Target, human Elongator complex protein 6 (ELP6): MFVELNNLLNTTPDRAEQGKLTLLCDAKTDGSFLVHHFLSFYLKANCKVCFVALIQSFSHYSIVGQKLGVSLTMARERGQLVFLEGLKSAVDVVFQAQKEPHPLQFLREANAGNLKPLFEFVREALKPVDSGEARWTYPVLLVDDLSVLLSLGMGAVAVLDFIHYCRATVCWELKGNMVVLVHDSGDAEDEENDILLNGLSHQSHLILRAEGLATGFCRDVHGQLRILWRRPSQPAVHRDQSFTYQYKIQDKSVSFFAKGMSPAVL

Starting nanobody (VHH): QVQLVESGGGLVQAGGSLRLSCAASGFTFRRYVMAWFRRAPGKEREFVAAISRSGGSTFYTDSVEGRFTISRDHAKNTVSLQMNSLRPEDTAVYYCAADTSGFYMSSSDDYDYWGQGTRVTVSA

Here is the predicted structure of the unmutated complex.
Amino acid sequence: MFVELNNLLNTTPDRAEQGKLTLLCDAKTDGSFLVHHFLSFYLKANCKVCFVALIQSFSHYSIVGQKLGVSLTMARERGQLVFLEGLKSAVDVVFQAQKEPHPLQFLREANAGNLKPLFEFVREALKPVDSGEARWTYPVLLVDDLSVLLSLGMGAVAVLDFIHYCRATVCWELKGNMVVLVHDSGDAEDEENDILLNGLSHQSHLILRAEGLATGFCRDVHGQLRILWRRPSQPAVHRDQSFTYQYKIQDKSVSFFAKGMSPAVL
Amino acid sequence: QVQLVESGGGLVQAGGSLRLSCAASGFTFRRYVMAWFRRAPGKEREFVAAISRSGGSTFYTDSVEGRFTISRDHAKNTVSLQMNSLRPEDTAVYYCAADTSGFYMSSSDDYDYWGQGTRVTVSA
């Protein structure tokens, strides 16, 4: 996890709020460092984590996790981390001769558009244990990333319904947290992307948006992070709070600067 | 040069209607969330309505929901605010605003570009 990001969010693993949806998005840049931050953060918080990785491999997250002070291998072995590797599983699901139930069975032509098996997988992975003693602080769902579902032909409404069911279970019933990544195409003709972003943002407690710089790449500034605190509610007006920082990604850390405070910003 | 130019303001009696328009130029209109804000005398600027980049999602402050309708026209690069059932408390200078964040924001500090404003006066 990135300590400077925790400082901007005024949180630590032992003080994190529960029952919340966090939206991560990126435009003209790679916001995946935010996913790695929250994965390591909740593992260090002793949370039960269900991670739906729709593109990147377990090995990819494990390499970055080591740099951030977590062992994904150990977390999985002790039952703390349930990891669904979407792209690798997609090949197996599509080409298997046996038609066993699978969380990603929506990849089969006969099951297209049906995300209920994925929801049931998440619910089963995060259900309370009957041991009588809480082993994990609270459940957490991470999804990297929901834009993949749109690319596979899902409609934004179907993805939003899936998130609503997950939120009712993970956030409301189980008092856990959710973190989802959506790539912002920035194109009004990509209507499904726009609907998904707006639907998720309306329901999110916190939005982190990583953006490419308007002036392009700079050696000392890699992008801009907008932090929007939001209260999910009915379409009633209430004050949102928004803060903007420039950032520089380093091997094991990310540095943040108030906009206009960095001496290297051109 | 980015420009947002509002029009359609004026004096109207309570219960009446006005249609505000905002002409946009100098940027790729389709990539911006468009919003209307207003400032009543002696008050801070407040959020009124916003429309998503595609036009598929609209958002309103509570006091105007059901009475005001925001729309956009990508061919003409305009955003409009149809204001019905106007009340004296709707009296304000109305501002058009634009931002690239991809979703609406209710704080004026989050918008990159602003028009000069158009005055709406609603008499009792």

The site on ELP6 spans a helical face carrying Asp194, Asn198 and His202, strands carrying Ile207, Arg209, Arg226 and Leu228, and loops that include Asp184, Arg239 and Asp240. All mutations are in the nanobody, which is numbered sequentially rather than by an antibody scheme. Every structure and every change in binding here is computed, not measured.

The first variant makes Ser106Gln in CDR3, where the serine hydrogen-bonds to target Asp240. Binding is predicted to stay about the same, and the starting design is kept. The glutamine lies against target Arg239 and Asp240 and bonds to Asp240 through its backbone, apparently an even trade despite new salt bridges elsewhere.

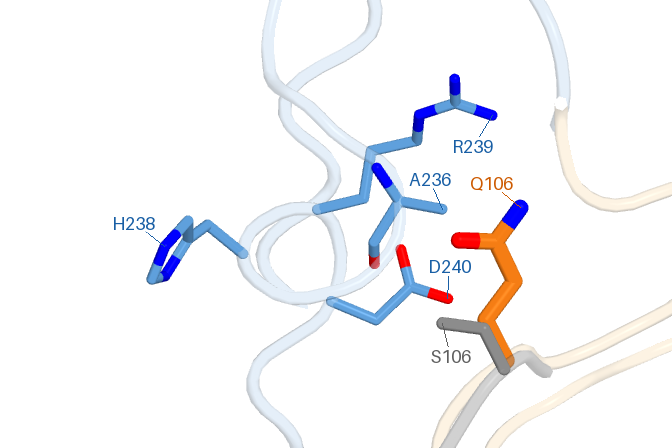
Ser106Gln, with the old side chain in gray, the new one in orange, and target Ala236, His238, Arg239 and Asp240 in blue. Throughout, dashed lines are the polar contacts of just the one model drawn; the text counts only contacts that most of the models share.

Ser106Thr replaces the same serine, the partner of target Asp240. This mutation is expected to enhance affinity and gives the best design so far. Threonine keeps the hydrogen bond to Asp240 and adds one from its backbone. Unlike glutamine, it preserves a short hydroxyl-bearing side chain, and its branching may steady the loop.

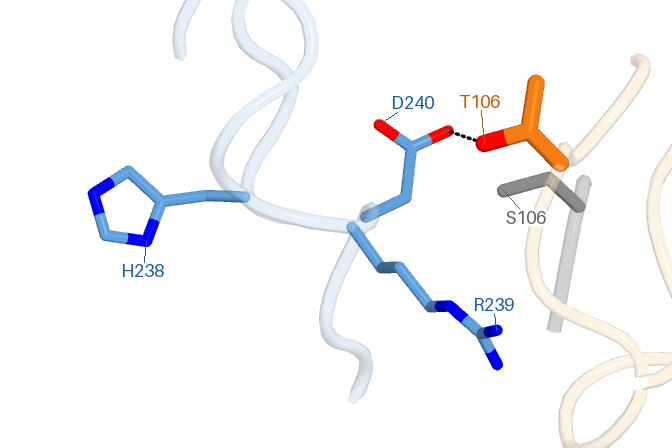
Ser106Thr beside target His238, Arg239 and Asp240.

Next, Asp110Tyr changes a CDR3 aspartate that only grazes target Arg226, Leu228 and Ser242. The variant is expected to be a far weaker binder and is dropped. It has no reliable placement on the target, so its contacts cannot be read. A bulky ring may not fit here, or the negative charge near Arg226 may matter more than the light contact suggests.

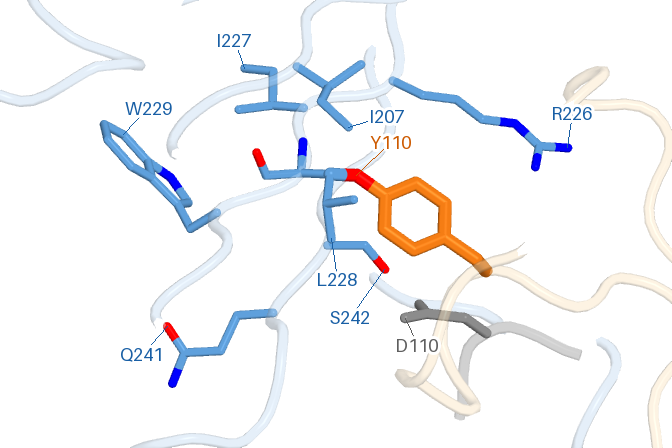
Asp110Tyr with nearby target residues, including Arg226, Leu228 and Ser242.

Arg30Tyr in CDR1 comes together with Phe103Trp in CDR3. Arg30 rests on target Ala188, while Phe103 sits in a largely nonpolar patch of target Leu23, Cys25, Leu197, Ser201, Ile207 and Arg209. The pair is predicted to weaken binding and is not kept. Tyr30 still touches Ala188, and Trp103 exchanges target Leu23 for Leu228, but the binder's Thr106 loses its backbone bond to target Asp240. The larger ring may displace CDR3, although neither mutation is tested alone.

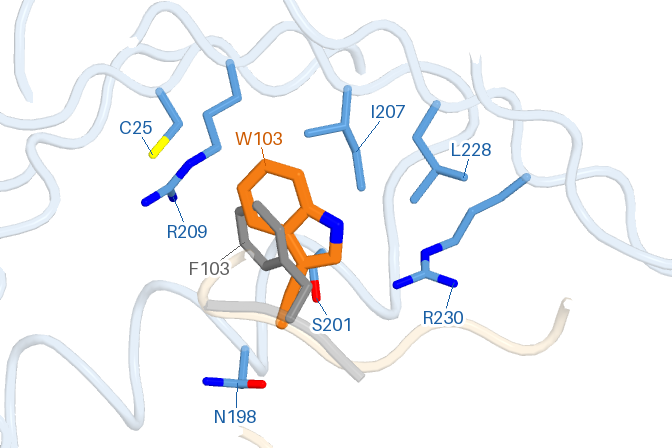
Phe103Trp among target residues including Cys25, Ser201, Ile207, Arg209 and Leu228.

Phe103Lys with Asp110Tyr alters both the ring in that patch and the aspartate near target Arg226. Together they are predicted to diminish binding sharply, and both are discarded. No dependable bound arrangement emerges. Burying a lysine near target Arg209 is plausibly costly, but Asp110Tyr alone already gives a large predicted loss, so the lysine's share is unknown.

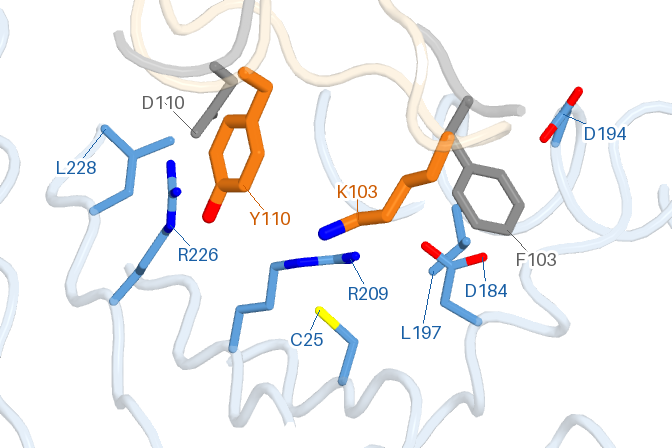
Phe103Lys and Asp110Tyr, with the earlier binder superimposed and target residues including Asp194, Arg209 and Arg226.

Phe59Tyr and Phe103Tyr each add a hydroxyl to a ring. Phe59, in CDR2, lies against target Asn198 and His202, and Phe103 occupies the patch around target Ile207. This variant is expected to be a stronger binder and becomes the best design so far. Tyr59 retains its packing and gains a hydrogen bond to the backbone of Asn198. Tyr103 stays in the patch, leaving target Leu23 and Cys25 and reaching Leu228. The added bond is a likely contributor, though the two effects cannot be separated.

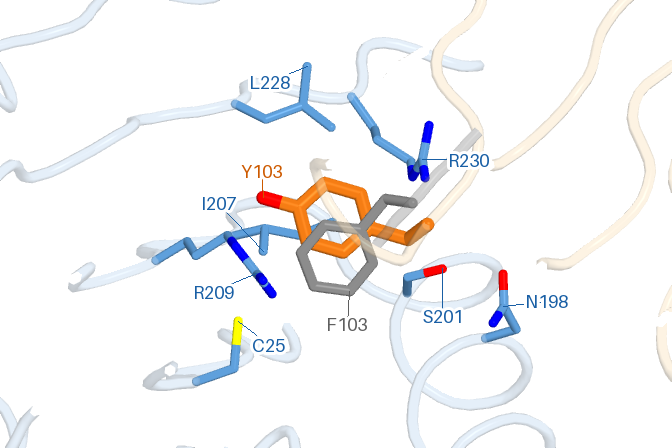
Phe103Tyr with target residues including Ser201, Ile207, Arg209 and Leu228.

With both tyrosines in place, Ser108Gly removes a CDR3 side chain that has no lasting contact with ELP6. Predicted affinity is essentially unchanged, so the serine stays. Glycine makes no steady contact either, and the gains and losses elsewhere in the interface seem to cancel.

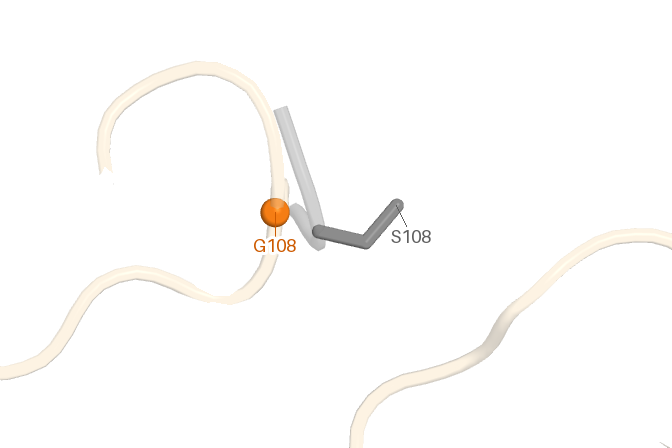
Ser108Gly, with no target residue close enough to be drawn.

Tyr59Phe and Asp110Ser remove the hydroxyl that bonds to the backbone of target Asn198 and the carboxylate that now bonds to target Ser242. The combination is expected to reduce affinity greatly and is set aside. Its position on the target is uncertain. Because earlier designs dock with Phe59, suspicion falls mainly on the loss of Asp110. Serine is small, so crowding alone would not explain both substitutions at 110, and the acid itself may be needed.

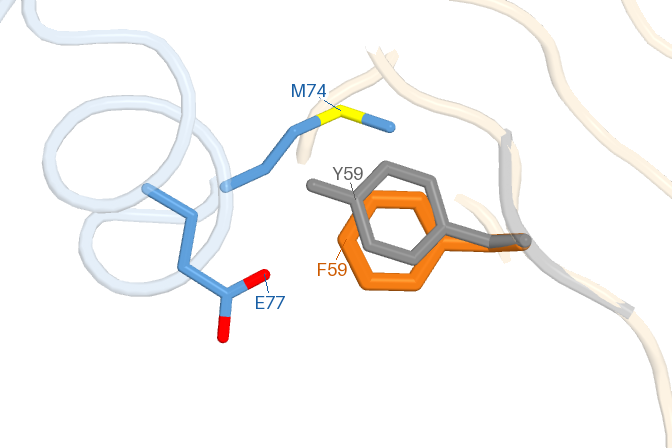
Tyr59Phe, with the earlier binder superimposed and target Met74 and Glu77.

Ser57Lys lengthens a CDR2 residue that brushes target Ile195 and Asn198. It is predicted to weaken binding severely and is not carried forward. There is no trustworthy complex to inspect, but a long, charged side chain may lack room so close to the target helix.

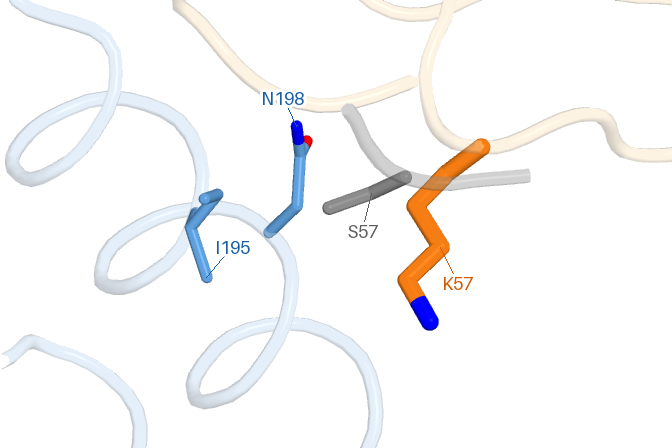
Ser57Lys beside target Ile195 and Asn198.

Ser108Pro returns to the CDR3 serine that has no steady target partner. The mutation is predicted to boost binding slightly and joins the best design so far. Proline rests against target Arg239, and the binder's framework Arg45 gains a backbone hydrogen bond to the same residue. The ring probably offers a contact surface and a local stiffness that serine and glycine lack.

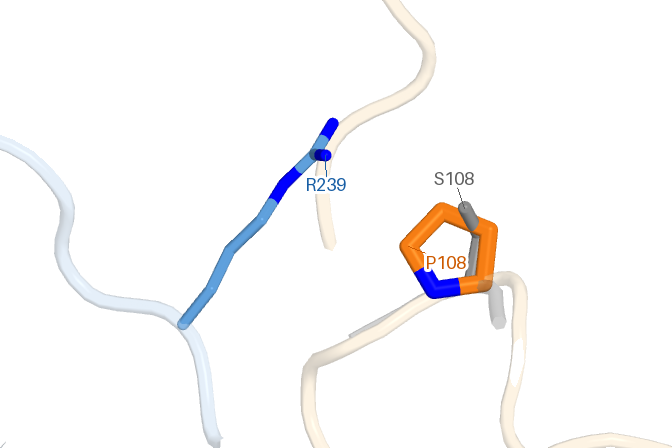
Ser108Pro beside target Arg239.

In CDR2, Arg53Asn replaces an arginine that forms salt bridges with target Asp184 and Asp194. A much weaker binder is expected, so the arginine remains. The variant cannot be placed with confidence. Asparagine has neither the charge nor the reach to bridge the two acids, which likely accounts for the loss.

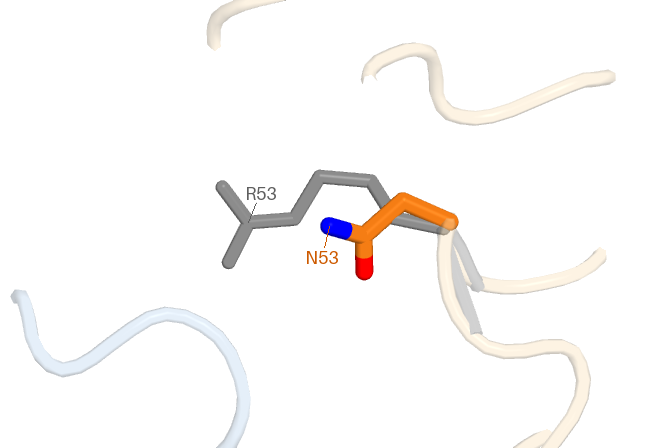
Arg53Asn, with the earlier binder superimposed and no target residue close enough to be drawn.

Gly102Asn adds a side chain where the CDR3 backbone hydrogen-bonds to target Asn198. This is expected to reduce affinity substantially, and glycine is retained. The model settles on no clear binding mode. Glycine may permit a close approach or a backbone turn that asparagine disrupts.

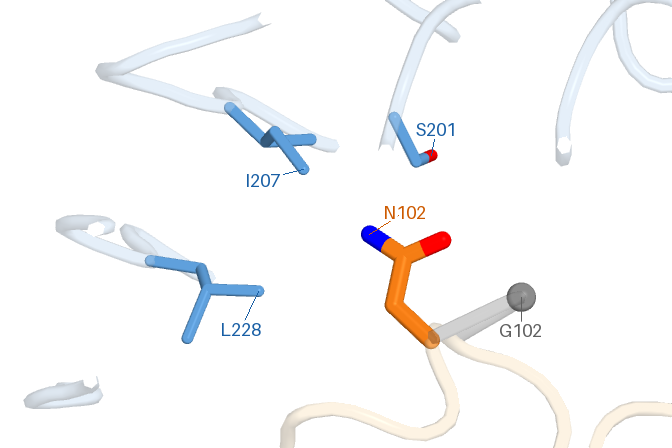
Gly102Asn, with the earlier binder superimposed and target Ser201, Ile207 and Leu228.

Thr100Asp is paired with Thr106Gln in CDR3. Thr100 only skims target Arg209, whereas Thr106 holds target Asp240 through packing and both side-chain and backbone hydrogen bonds. The prediction is that the pair probably diminishes binding, and it is left behind. Asp100 gains a salt bridge to target Arg226, but Gln106 keeps only the packing and its own backbone bond to Asp240. The binder's Tyr103 and Met105 also lose some packing, and its Arg45 releases target Arg239. These losses may outweigh the new charge pair.

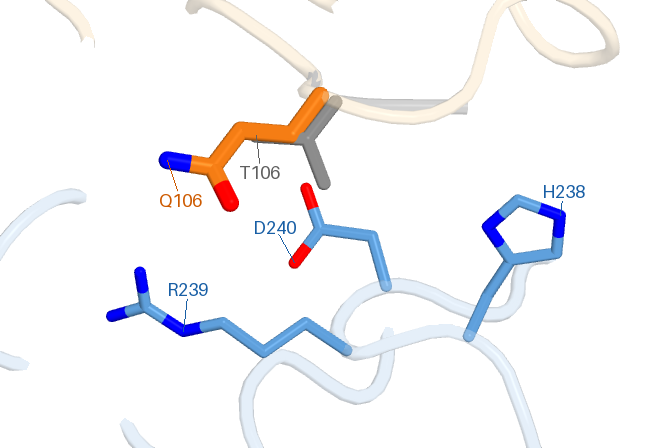
Thr106Gln beside target His238, Arg239 and Asp240.

Ser101Glu with Thr106Asn changes that same threonine and a CDR3 serine that bonds to target Arg226 and, through its backbone, to target Arg209. The variant is predicted to weaken binding markedly and is not adopted. It yields no convincing complex. Glutamate may be too long for this spot despite the nearby positive charges, or asparagine may fail to reproduce threonine's bonds; the two causes cannot be told apart.

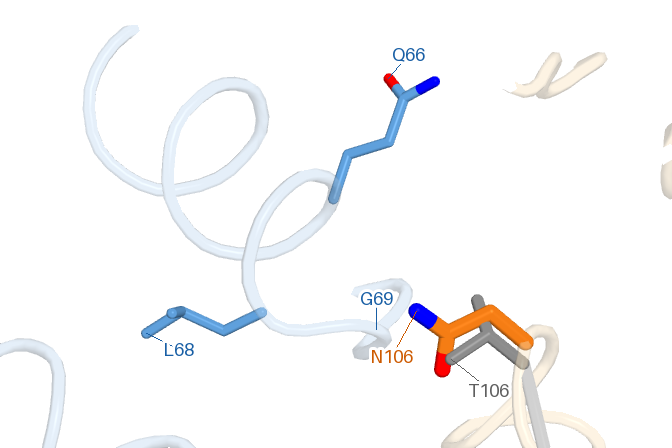
Thr106Asn, with the earlier binder superimposed and target Gln66, Leu68 and Gly69.

The best design overall carries Phe59Tyr, Phe103Tyr, Ser106Thr and Ser108Pro. It is expected to be a far stronger binder than the starting nanobody, and its interface is modelled with confidence.

Final sequence: QVQLVESGGGLVQAGGSLRLSCAASGFTFRRYVMAWFRRAPGKEREFVAAISRSGGSTYYTDSVEGRFTISRDHAKNTVSLQMNSLRPEDTAVYYCAADTSGYYMTSPDDYDYWGQGTRVTVSA

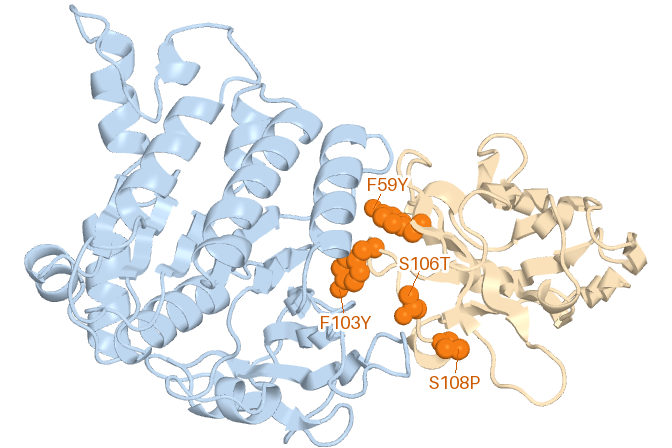
The whole final complex, with ELP6 in pale blue, the nanobody in pale orange, and the side chains that differ from the start as orange spheres.

Against ELP6, the predictions favor a binder that holds the helical face with CDR2 and lays CDR3 across the neighboring strands and loop. In CDR2, that means an arginine at 53 for target Asp184 and Asp194, flanked by serines at 52 and 54 that also bond to Asp194. Position 57 is best left small, and a tyrosine at 59 can both pack and hydrogen-bond at target Asn198.

In CDR3, they favor glycine at 102, a phenylalanine-sized aromatic ring at 103 for the patch around target Ile207, and threonine at 106 for target Asp240. Tyrosine at 103 is supported only in company with Tyr59. Proline at 108 adds a little at target Arg239. The binder's Asp99 and Ser101 engage target Arg226, and its Asp110 appears important despite modest contact.

The changes to avoid, on these predictions, are removing the charge at binder position 53, replacing the aspartate at 110, and putting a lysine at 57 or an asparagine at 102. Tryptophan or lysine at 103, glutamate at 101 and amides in place of Thr106 also look unpromising, though that evidence comes mainly from paired mutations. The favored changes are small ones that preserve the main contacts while adding a hydrogen bond or a little packing.